Mutating a nanobody against a Flavobacteriales response regulator

The target was a response regulator from a Flavobacteriales bacterium.

Target sequence: MTELIAPPMLDTSPLHVMLVDDEDDYHLITRMMLRKAGFLGRLTVFMDPNEAMDHLKNGQDRPDVLLVDINMPATNGFEFLTECQQQDLITCGSTTVVMCSSSNRPVDMEQASRTGCVQEYIEKPLTAEQFNRIAAGHFQRLHHRVNA

Starting nanobody, numbered sequentially along its chain: EVQLQASGGGFVQPGGSLRLSCAASGYISSISFVGWFRQAPGKEREFVSAIRGRGRPSTYYADSVKGRFTISRDNSKNTVYLQMNSLRAEDTATYYCAPLNVPGTTDIANEFAYWGQGTQVTVSS

This is the structural model for those sequences.
């Protein structure tokens, strides 16, 4: 890897980010935000949460960071996460789950908290600064788990 | 798979204009977004602009070019254009166009290696 100029940025090359969001414009915005953040890893994007679930069932390639939109037709973000937990498709200590919304409704924030699996609730659009903080926190949690 | 080829670069004085073309080997409407990127010597390749390939032609711009650059498409010619006005020295770069397919998996670090040759834009007095 070409090293970053000091102060060092996180090495995100091993990081896998998955985005589930029914709006392809937001997929583009997120991709460009990740480039601005200096992200060097993999991004997997689904418009349909059912396709995301099928991907998770079939692979060993589970995400490190899961970005989930709340308001999706047919299966909303909460329903998606509930099904993923019930089917053991994600491991809440190993996957950092971030819920994303176009608004900050207290009811949605409370519902996210009740899942026991959501690390953060973010109003869209997710910024490069927010992403880098989320990624840093993910690596810190992995370090804590290994040493514990 | 649709292949994209950038052209139209050249030398221009500050304040001048150029129009770049991105010609597709197939239908632009089969691509989620067509993006323009640029790379100046010694710098990382950066996003410039994007346009949706199918349906309503939603457009996106980097802050550094907003208001000066205009992206457009002509699906009958399978071509995307980047009109660059009020050019500045910092716009000097090789410009690339590439498909930005969504959904799917992208290895962000290695994506650039597979884009074809770009077109050089040089802005100097």
């Amino acid at each position: 890897m070409t090293e970053l100029i000091a102060p060092p940025m996180l090495d995100t090359s091993p990081l896998h980010v998955m985005l589930v969001d029914d709006e392809d414009d937001y997929h583009l915005i997120t991709r460009m935000m990740l480039r601005k953040a200096g992200f060097l890893g993999r991004l997997t994007v689904f418009m349909d949460p059912n396709e995301a679930m099928d991907h998770l069932k079939n692979g060993q390639d589970r995400p490190d960071v899961l970005l989930v939109d709340i308001n999706m037709p047919a299966t909303n973000g909460f329903e998606f996460l509930t099904e993923c937990q019930q089917q053991d498709l994600i491991t809440c200590g190993s996957t950092t789950v971030v819920m994303c919304s176009s608004s900050n409704r207290p009811v949605d924030m409370e519902q996210a908290s009740r899942t026991g699996c959501v690390q953060e609730y973010i109003e869209k659009p997710l910024t490069a600064e927010q992403f880098n903080r989320i990624a840093a926190g993910h690596f810190q949690r992995l370090h804590h788990r290994v040493n514990a | 798979e649709v292949q994209l080829q950038a052209s139209g670069g050249g030398f221009v004085q500050p304040g001048g204009s150029l129009r770049l073309s991105c010609a597709a080997s197939g239908y632009i409407s089969s691509i989620s977004f067509v993006g323009w990127f640029r790379q100046a010597p010694g710098k990382e390749r950066e996003f410039v602009s994007a346009i949706r390939g199918r349906g309503r032609p939603s457009t996106y711009y980097a802050d550094s070019v907003k208001g000066r650059f205009t992206i457009s498409r002509d699906n009958s010619k399978n071509t995307v254009y980047l009109q660059m006005n009020s050019l500045r020295a910092e716009d000097t770069a090789t410009y690339y166009c590439a498909p930005l397919n969504v959904p799917g998996t992208t290895d962000i670090a290695n994506e650039f290696a597979y884009w074809g040759q770009g077109t050089q834009v040089t802005v100097s007095s």

Every structure and every effect on binding described here was predicted by computation, and none was measured.

The first variant carried Asn101Asp in the binder's CDR3 loop, where the asparagine only grazed target Arg31. With this mutation, predicted affinity stayed about the same, and the starting design remained the best so far. Aspartate also only grazed Arg31, while binder Thr106 stopped resting against that arginine. A negative charge near a positive one apparently offered little without close pairing.

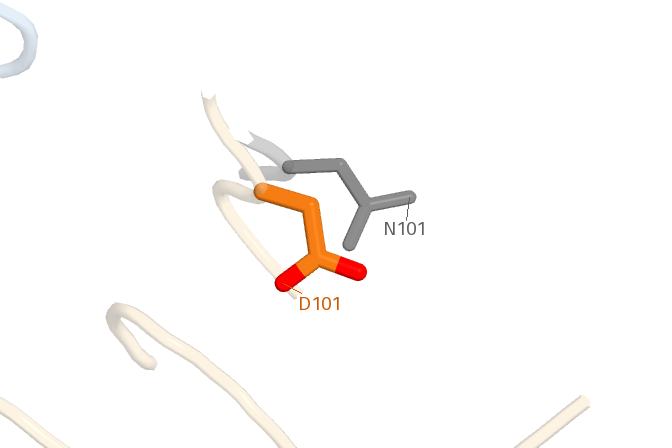
Asn101Asp, with the old side chain gray and the new one orange; target residues, blue in other close-ups, are too distant to be drawn. Here and below, any dashes link polar atoms that lie close in one sampled model; the text follows the consensus of the predictions, so the two can differ.

Ser58Tyr changed a CDR2 serine that had no steady contact with the target. It seemed to leave predicted affinity far lower and was discarded. The variant could not be placed on the target with confidence, so no contacts explained the loss. Even a position that touched nothing steadily was not necessarily free to change.

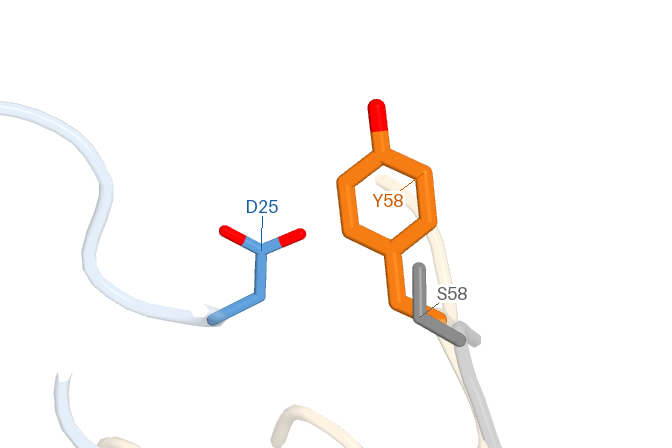
Ser58Tyr, shown with target Asp25.

Ala109Arg replaced a CDR3 alanine that lay against target Leu40. Compared with the best design so far, it was predicted to roughly preserve affinity and was not adopted. Arginine lay against Leu40 too, suggesting that its extra length and charge were accommodated but found no useful partner.

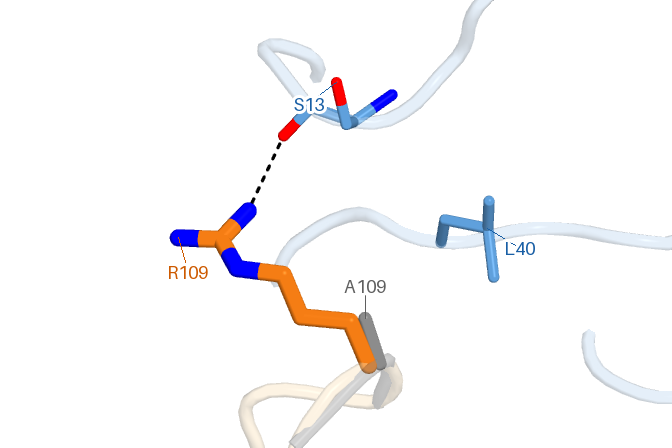
Ala109Arg, shown with target Ser13 and Leu40.

Arg54Ser shortened a CDR2 side chain with no consistent target contact. The comparison with the best design so far came out about even in predicted affinity, so arginine stayed. Serine made no consistent contact either, and the loss of packing between binder Phe37 and target Met32 carried no evident cost.

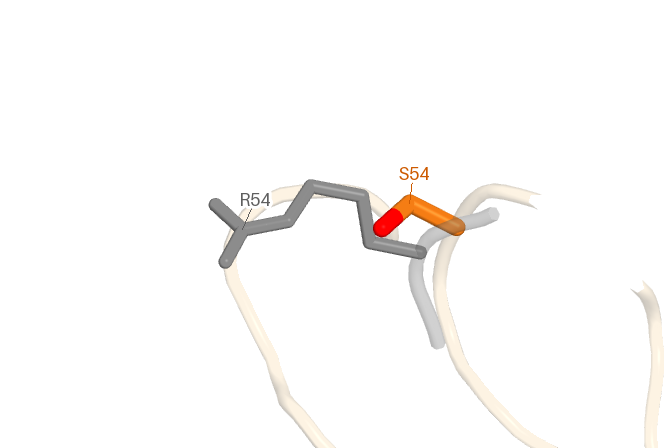
Arg54Ser, with no target residue near enough to be drawn.

Arg52Tyr, also in CDR2, replaced an arginine that formed a salt bridge with target Asp24. This variant was one to drop, with far weaker predicted binding. No reliable bound arrangement emerged. Tyrosine cannot supply a positive charge, so the missing salt bridge was a plausible cause, although a poorly fitting ring could also have contributed.

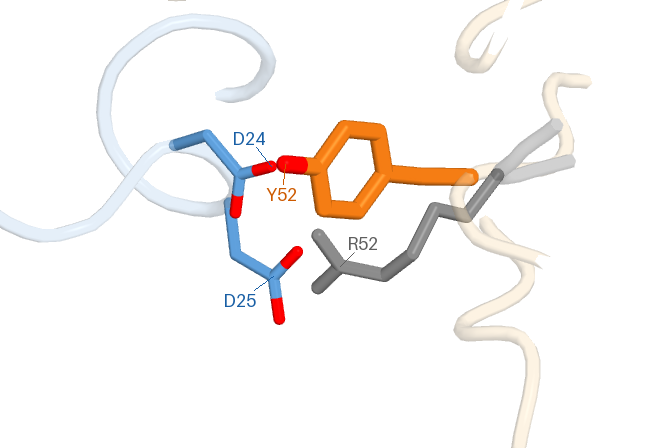
Arg52Tyr laid onto the earlier design's pose, with target Asp24 and Asp25.

Phe33Arg exchanged a CDR1 ring that rested on target Asp24, Asp25 and Leu28. Where this mutation was made, predicted affinity fell steeply, and phenylalanine was retained. The variant's position on the target was uncertain. Arginine might seem a natural partner for the aspartates, but the ring's broad, nonpolar face probably suited this helical surface better.

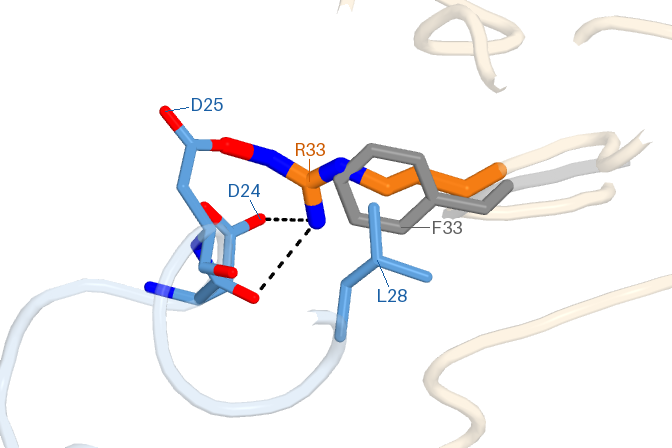
Phe33Arg, shown with target Asp24, Asp25 and Leu28.

Glu111Tyr replaced a CDR3 glutamate that formed salt bridges with target Arg31 and Arg35. It appeared to leave modelled affinity lower and was set aside. With no dependable model of the complex, the reason could only be inferred: a neutral tyrosine would give up the charge pairing with this basic patch.

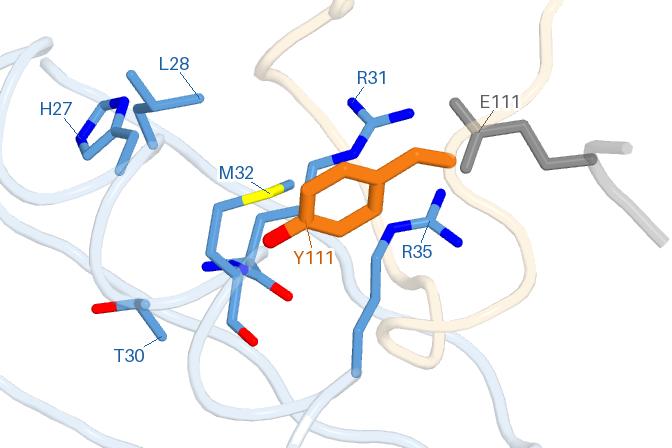
Glu111Tyr laid onto the earlier design's pose, with target residues including Arg31, Met32 and Arg35.

Ile108Tyr altered a CDR3 residue that touched target Phe39 and shared a backbone hydrogen bond with target Gly41. Compared with the best design so far, it was predicted to enhance affinity greatly, and it was carried forward. Tyrosine kept the Gly41 bond, lay against target Leu34, Arg35, Phe39 and Leu40, and hydrogen-bonded to the backbone of target Arg31. Its ring probably filled the space between helix and loop more fully, with the hydroxyl adding a polar anchor.

Elsewhere, the backbone of binder Asn101 gained a hydrogen bond to Arg31, and binder Val102 and Pro103 met target Val45 and Phe46, respectively. Arg31 lost its packing with binder Thr106 and its salt bridge with binder Glu111, costs that the gains apparently outweighed.

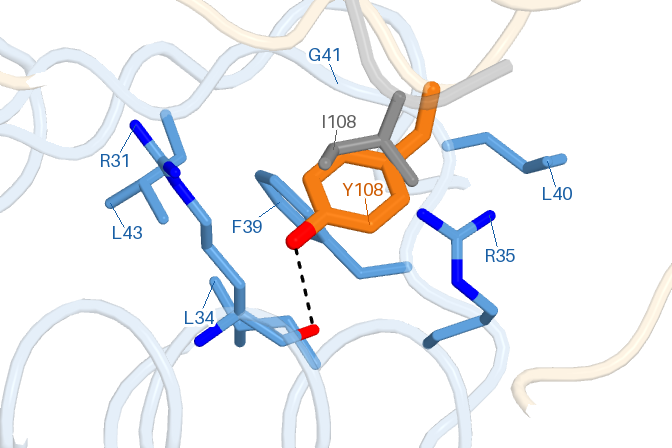
Ile108Tyr, shown with target residues including Arg31, Leu34, Arg35, Phe39, Leu40 and Gly41.

Val102Thr changed a CDR3 valine that touched target His27, Val45, Phe46 and Met47. Against the best design so far, predicted binding came out better, and the mutation was kept alongside Ile108Tyr. Threonine still touched His27, Val45 and Met47, though not Phe46, and added a hydrogen bond to His27. It resembles valine with a hydroxyl in place of a methyl group, which likely suited a site bordered by both histidine and nonpolar residues.

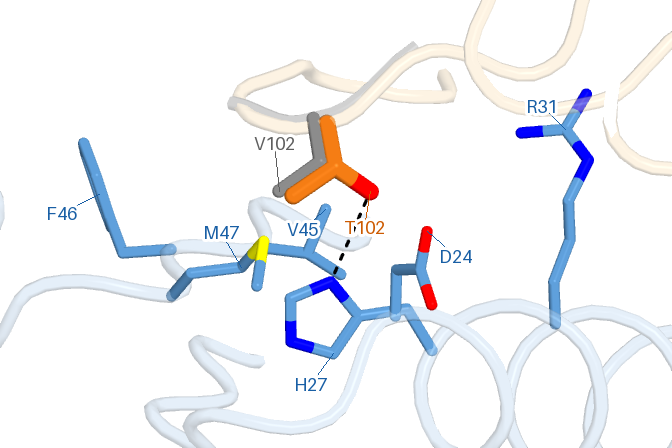
Val102Thr, shown with target residues including His27, Val45, Phe46 and Met47.

Asp107Gln replaced a CDR3 aspartate that lay against target Arg42. The variant was rejected, as it was predicted to bind far more weakly. Glutamine hydrogen-bonded to target Arg31, and its backbone paired with that of target Leu43. Binder Asn101 gained contact with target His27, as did binder Thr106 and Tyr108 with Arg42. However, binder Leu100 lost Arg31, and binder Thr102 lost both its packing and its hydrogen bond with His27. The loop seemed to have settled into a less favorable arrangement.

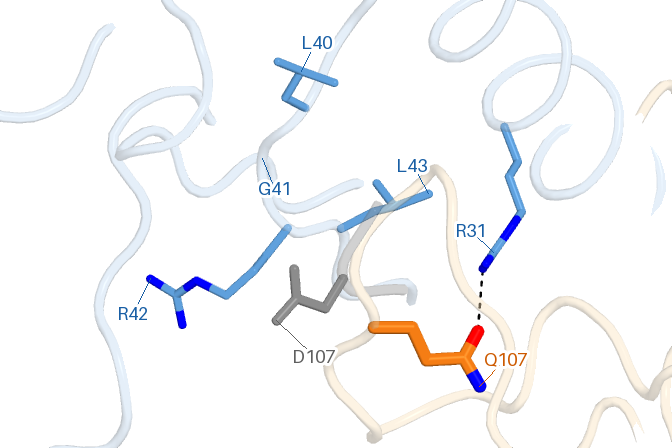
Asp107Gln, shown with target residues including Arg31, Arg42 and Leu43.

Asp107Met put a nonpolar side chain in place of the same aspartate beside target Arg42. With this mutation, computed affinity dropped sharply, so aspartate stayed. Methionine leaned on target Arg31 and made the backbone bond to target Leu43. Despite gains elsewhere, binder Leu100 again lost Arg31, and binder Thr102 again lost target His27. Similar shifts with polar and nonpolar replacements suggested that aspartate's short length or negative charge helped hold the loop in position.

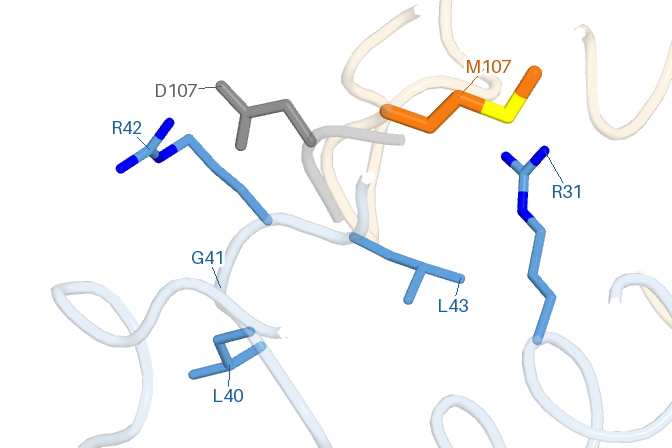
Asp107Met, shown with target residues including Arg31, Arg42 and Leu43.

Gly104Pro changed a CDR3 glycine whose backbone hydrogen-bonded to that of target Val45. It seemed to leave expected affinity far lower and was not kept. No trustworthy placement on the target was found. Proline lacks a backbone amide hydrogen and restricts the chain's angles, either of which could have disrupted pairing with the target strand.

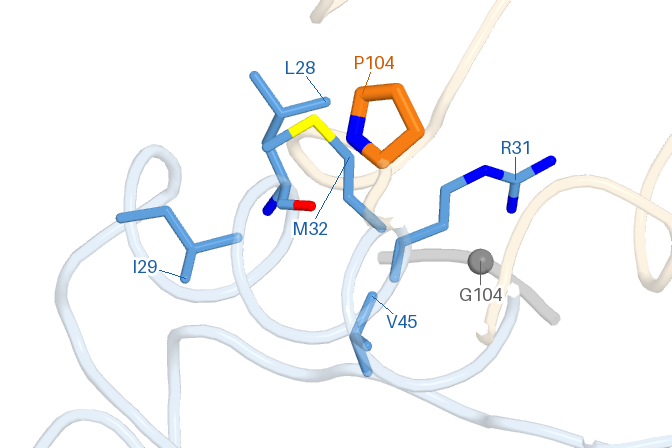
Gly104Pro laid onto the earlier design's pose, with target residues including Leu28, Arg31 and Val45.

Phe33Arg was then tried in the design containing Thr102 and Tyr108, where the ring still contacted target Asp24, Asp25 and Leu28. Compared with the best design so far, it was predicted to reduce affinity and was discarded. This time arginine formed salt bridges with both aspartates, hydrogen-bonded to the Asp24 backbone and touched Asp24 and Leu28, while binder Pro103 lost target Phe46. The charge pairs may not have repaid the cost of shedding water and giving up the ring, an explanation that fitted both backgrounds.

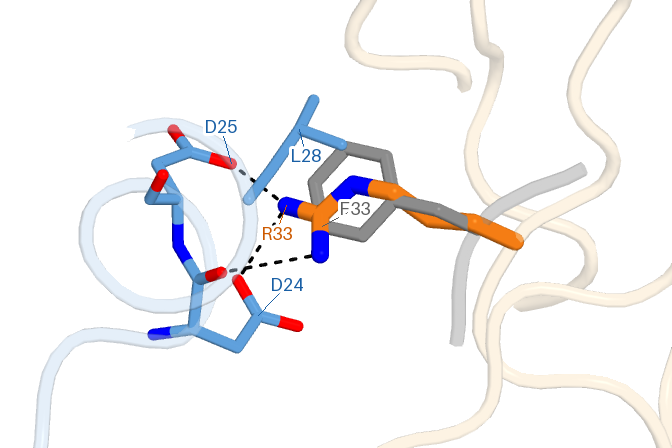
Phe33Arg in the later design, shown with target Asp24, Asp25 and Leu28.

Thr106Tyr replaced a CDR3 threonine that, at this stage, touched and hydrogen-bonded to target Arg31 and shared a backbone hydrogen bond with target Leu43. Set against the best design so far, predicted affinity came out higher, and the mutation was carried forward. Tyrosine gave up the hydrogen bond to Arg31 but kept the backbone pairing and spread across target Arg31, Leu43 and Val45. This broader packing was the likely benefit.

The backbone of binder framework residue Arg45 also gained a hydrogen bond to target Arg35. Binder Pro103 traded target Phe46 for Val45, and binder Thr105 took over from Asp107 against target Arg42.

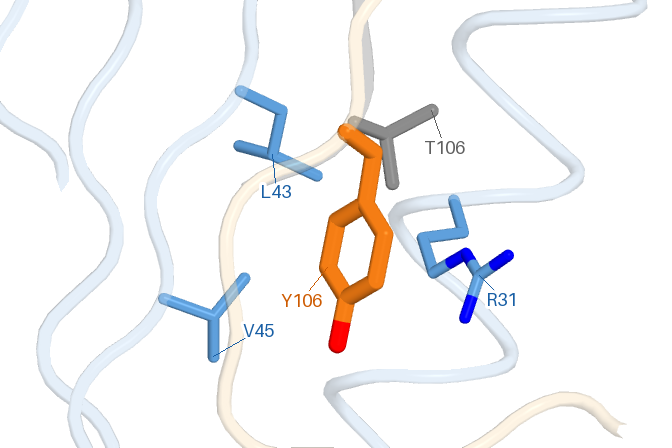
Thr106Tyr, shown with target Arg31, Leu43 and Val45.

Pro103Met exchanged the CDR3 proline that now rested on target Val45. This variant was dropped, with much weaker predicted binding. Methionine reached target Met47 instead. Binder Thr102 lost its contact with target Asp24 and its hydrogen bond to target His27, and binder Tyr106 lost its packing with target Leu43. New interactions from binder Arg52 and Tyr60 to target Asp25 apparently did not compensate.

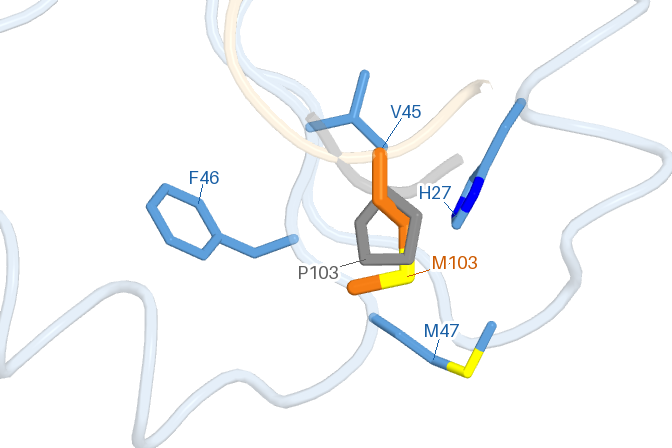
Pro103Met, shown with target His27, Val45, Phe46 and Met47.

Pro103Tyr put an aromatic ring in place of the same proline against target Val45. Where this mutation was made, modelled affinity fell a long way, and proline was retained. Tyrosine hardly reached Val45. Binder Arg52 and Tyr60 again gained interactions with target Asp25, while the hydrogen bond from binder Thr102 to target His27 again disappeared. Both replacements suggested that proline's rigidity helped to position its neighbor.

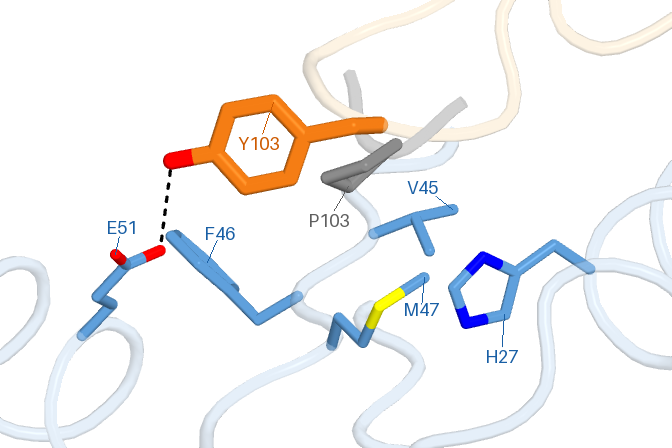
Pro103Tyr, shown with target His27, Val45, Phe46, Met47 and Glu51.

The best design overall was Val102Thr/Thr106Tyr/Ile108Tyr. It was predicted to bind far better than the starting nanobody, and its interface was modelled with confidence.

Final sequence: EVQLQASGGGFVQPGGSLRLSCAASGYISSISFVGWFRQAPGKEREFVSAIRGRGRPSTYYADSVKGRFTISRDNSKNTVYLQMNSLRAEDTATYYCAPLNTPGTYDYANEFAYWGQGTQVTVSS

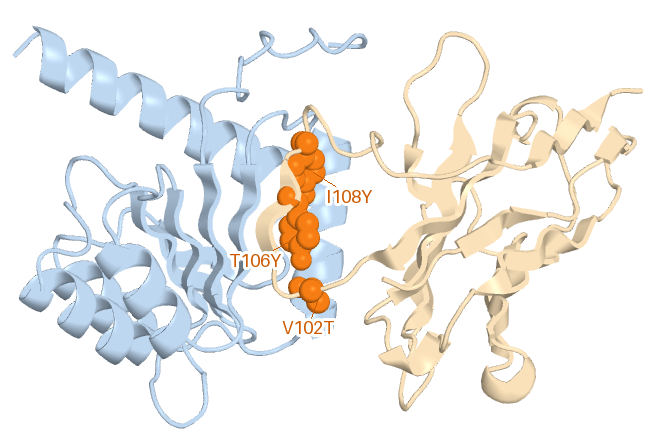
The whole final complex, with the target pale blue, the binder pale orange and the side chains that differ from the start as orange spheres.

Taken together, the predictions favored a CDR3 whose backbone at positions 104, 106 and 108 paired with target Val45, Leu43 and Gly41. On that base, they preferred tyrosine at 108 between the target's helix and loop, tyrosine at 106 across helix and strand, and a small hydrogen-bonding threonine at 102 beside target His27. Along the helix, they favored keeping aromatic binder Phe33 against target Leu28, positive binder Arg52 beside target Asp24, and negative binder Glu111 beside target Arg35. The binder's framework aromatics Phe37, Phe47 and Tyr60 also covered this helix, although they were never varied.

The predictions argued against replacing the apparent loop-shaping residues Pro103, Gly104 and Asp107 of the binder, putting tyrosine at 58, or trading the ring at 33 for arginine. Changes of charge at 54, 101 and 109 brought no clear benefit. The favored mutations added packing or a well-placed hydrogen bond while leaving CDR3's backbone pairing with the target intact.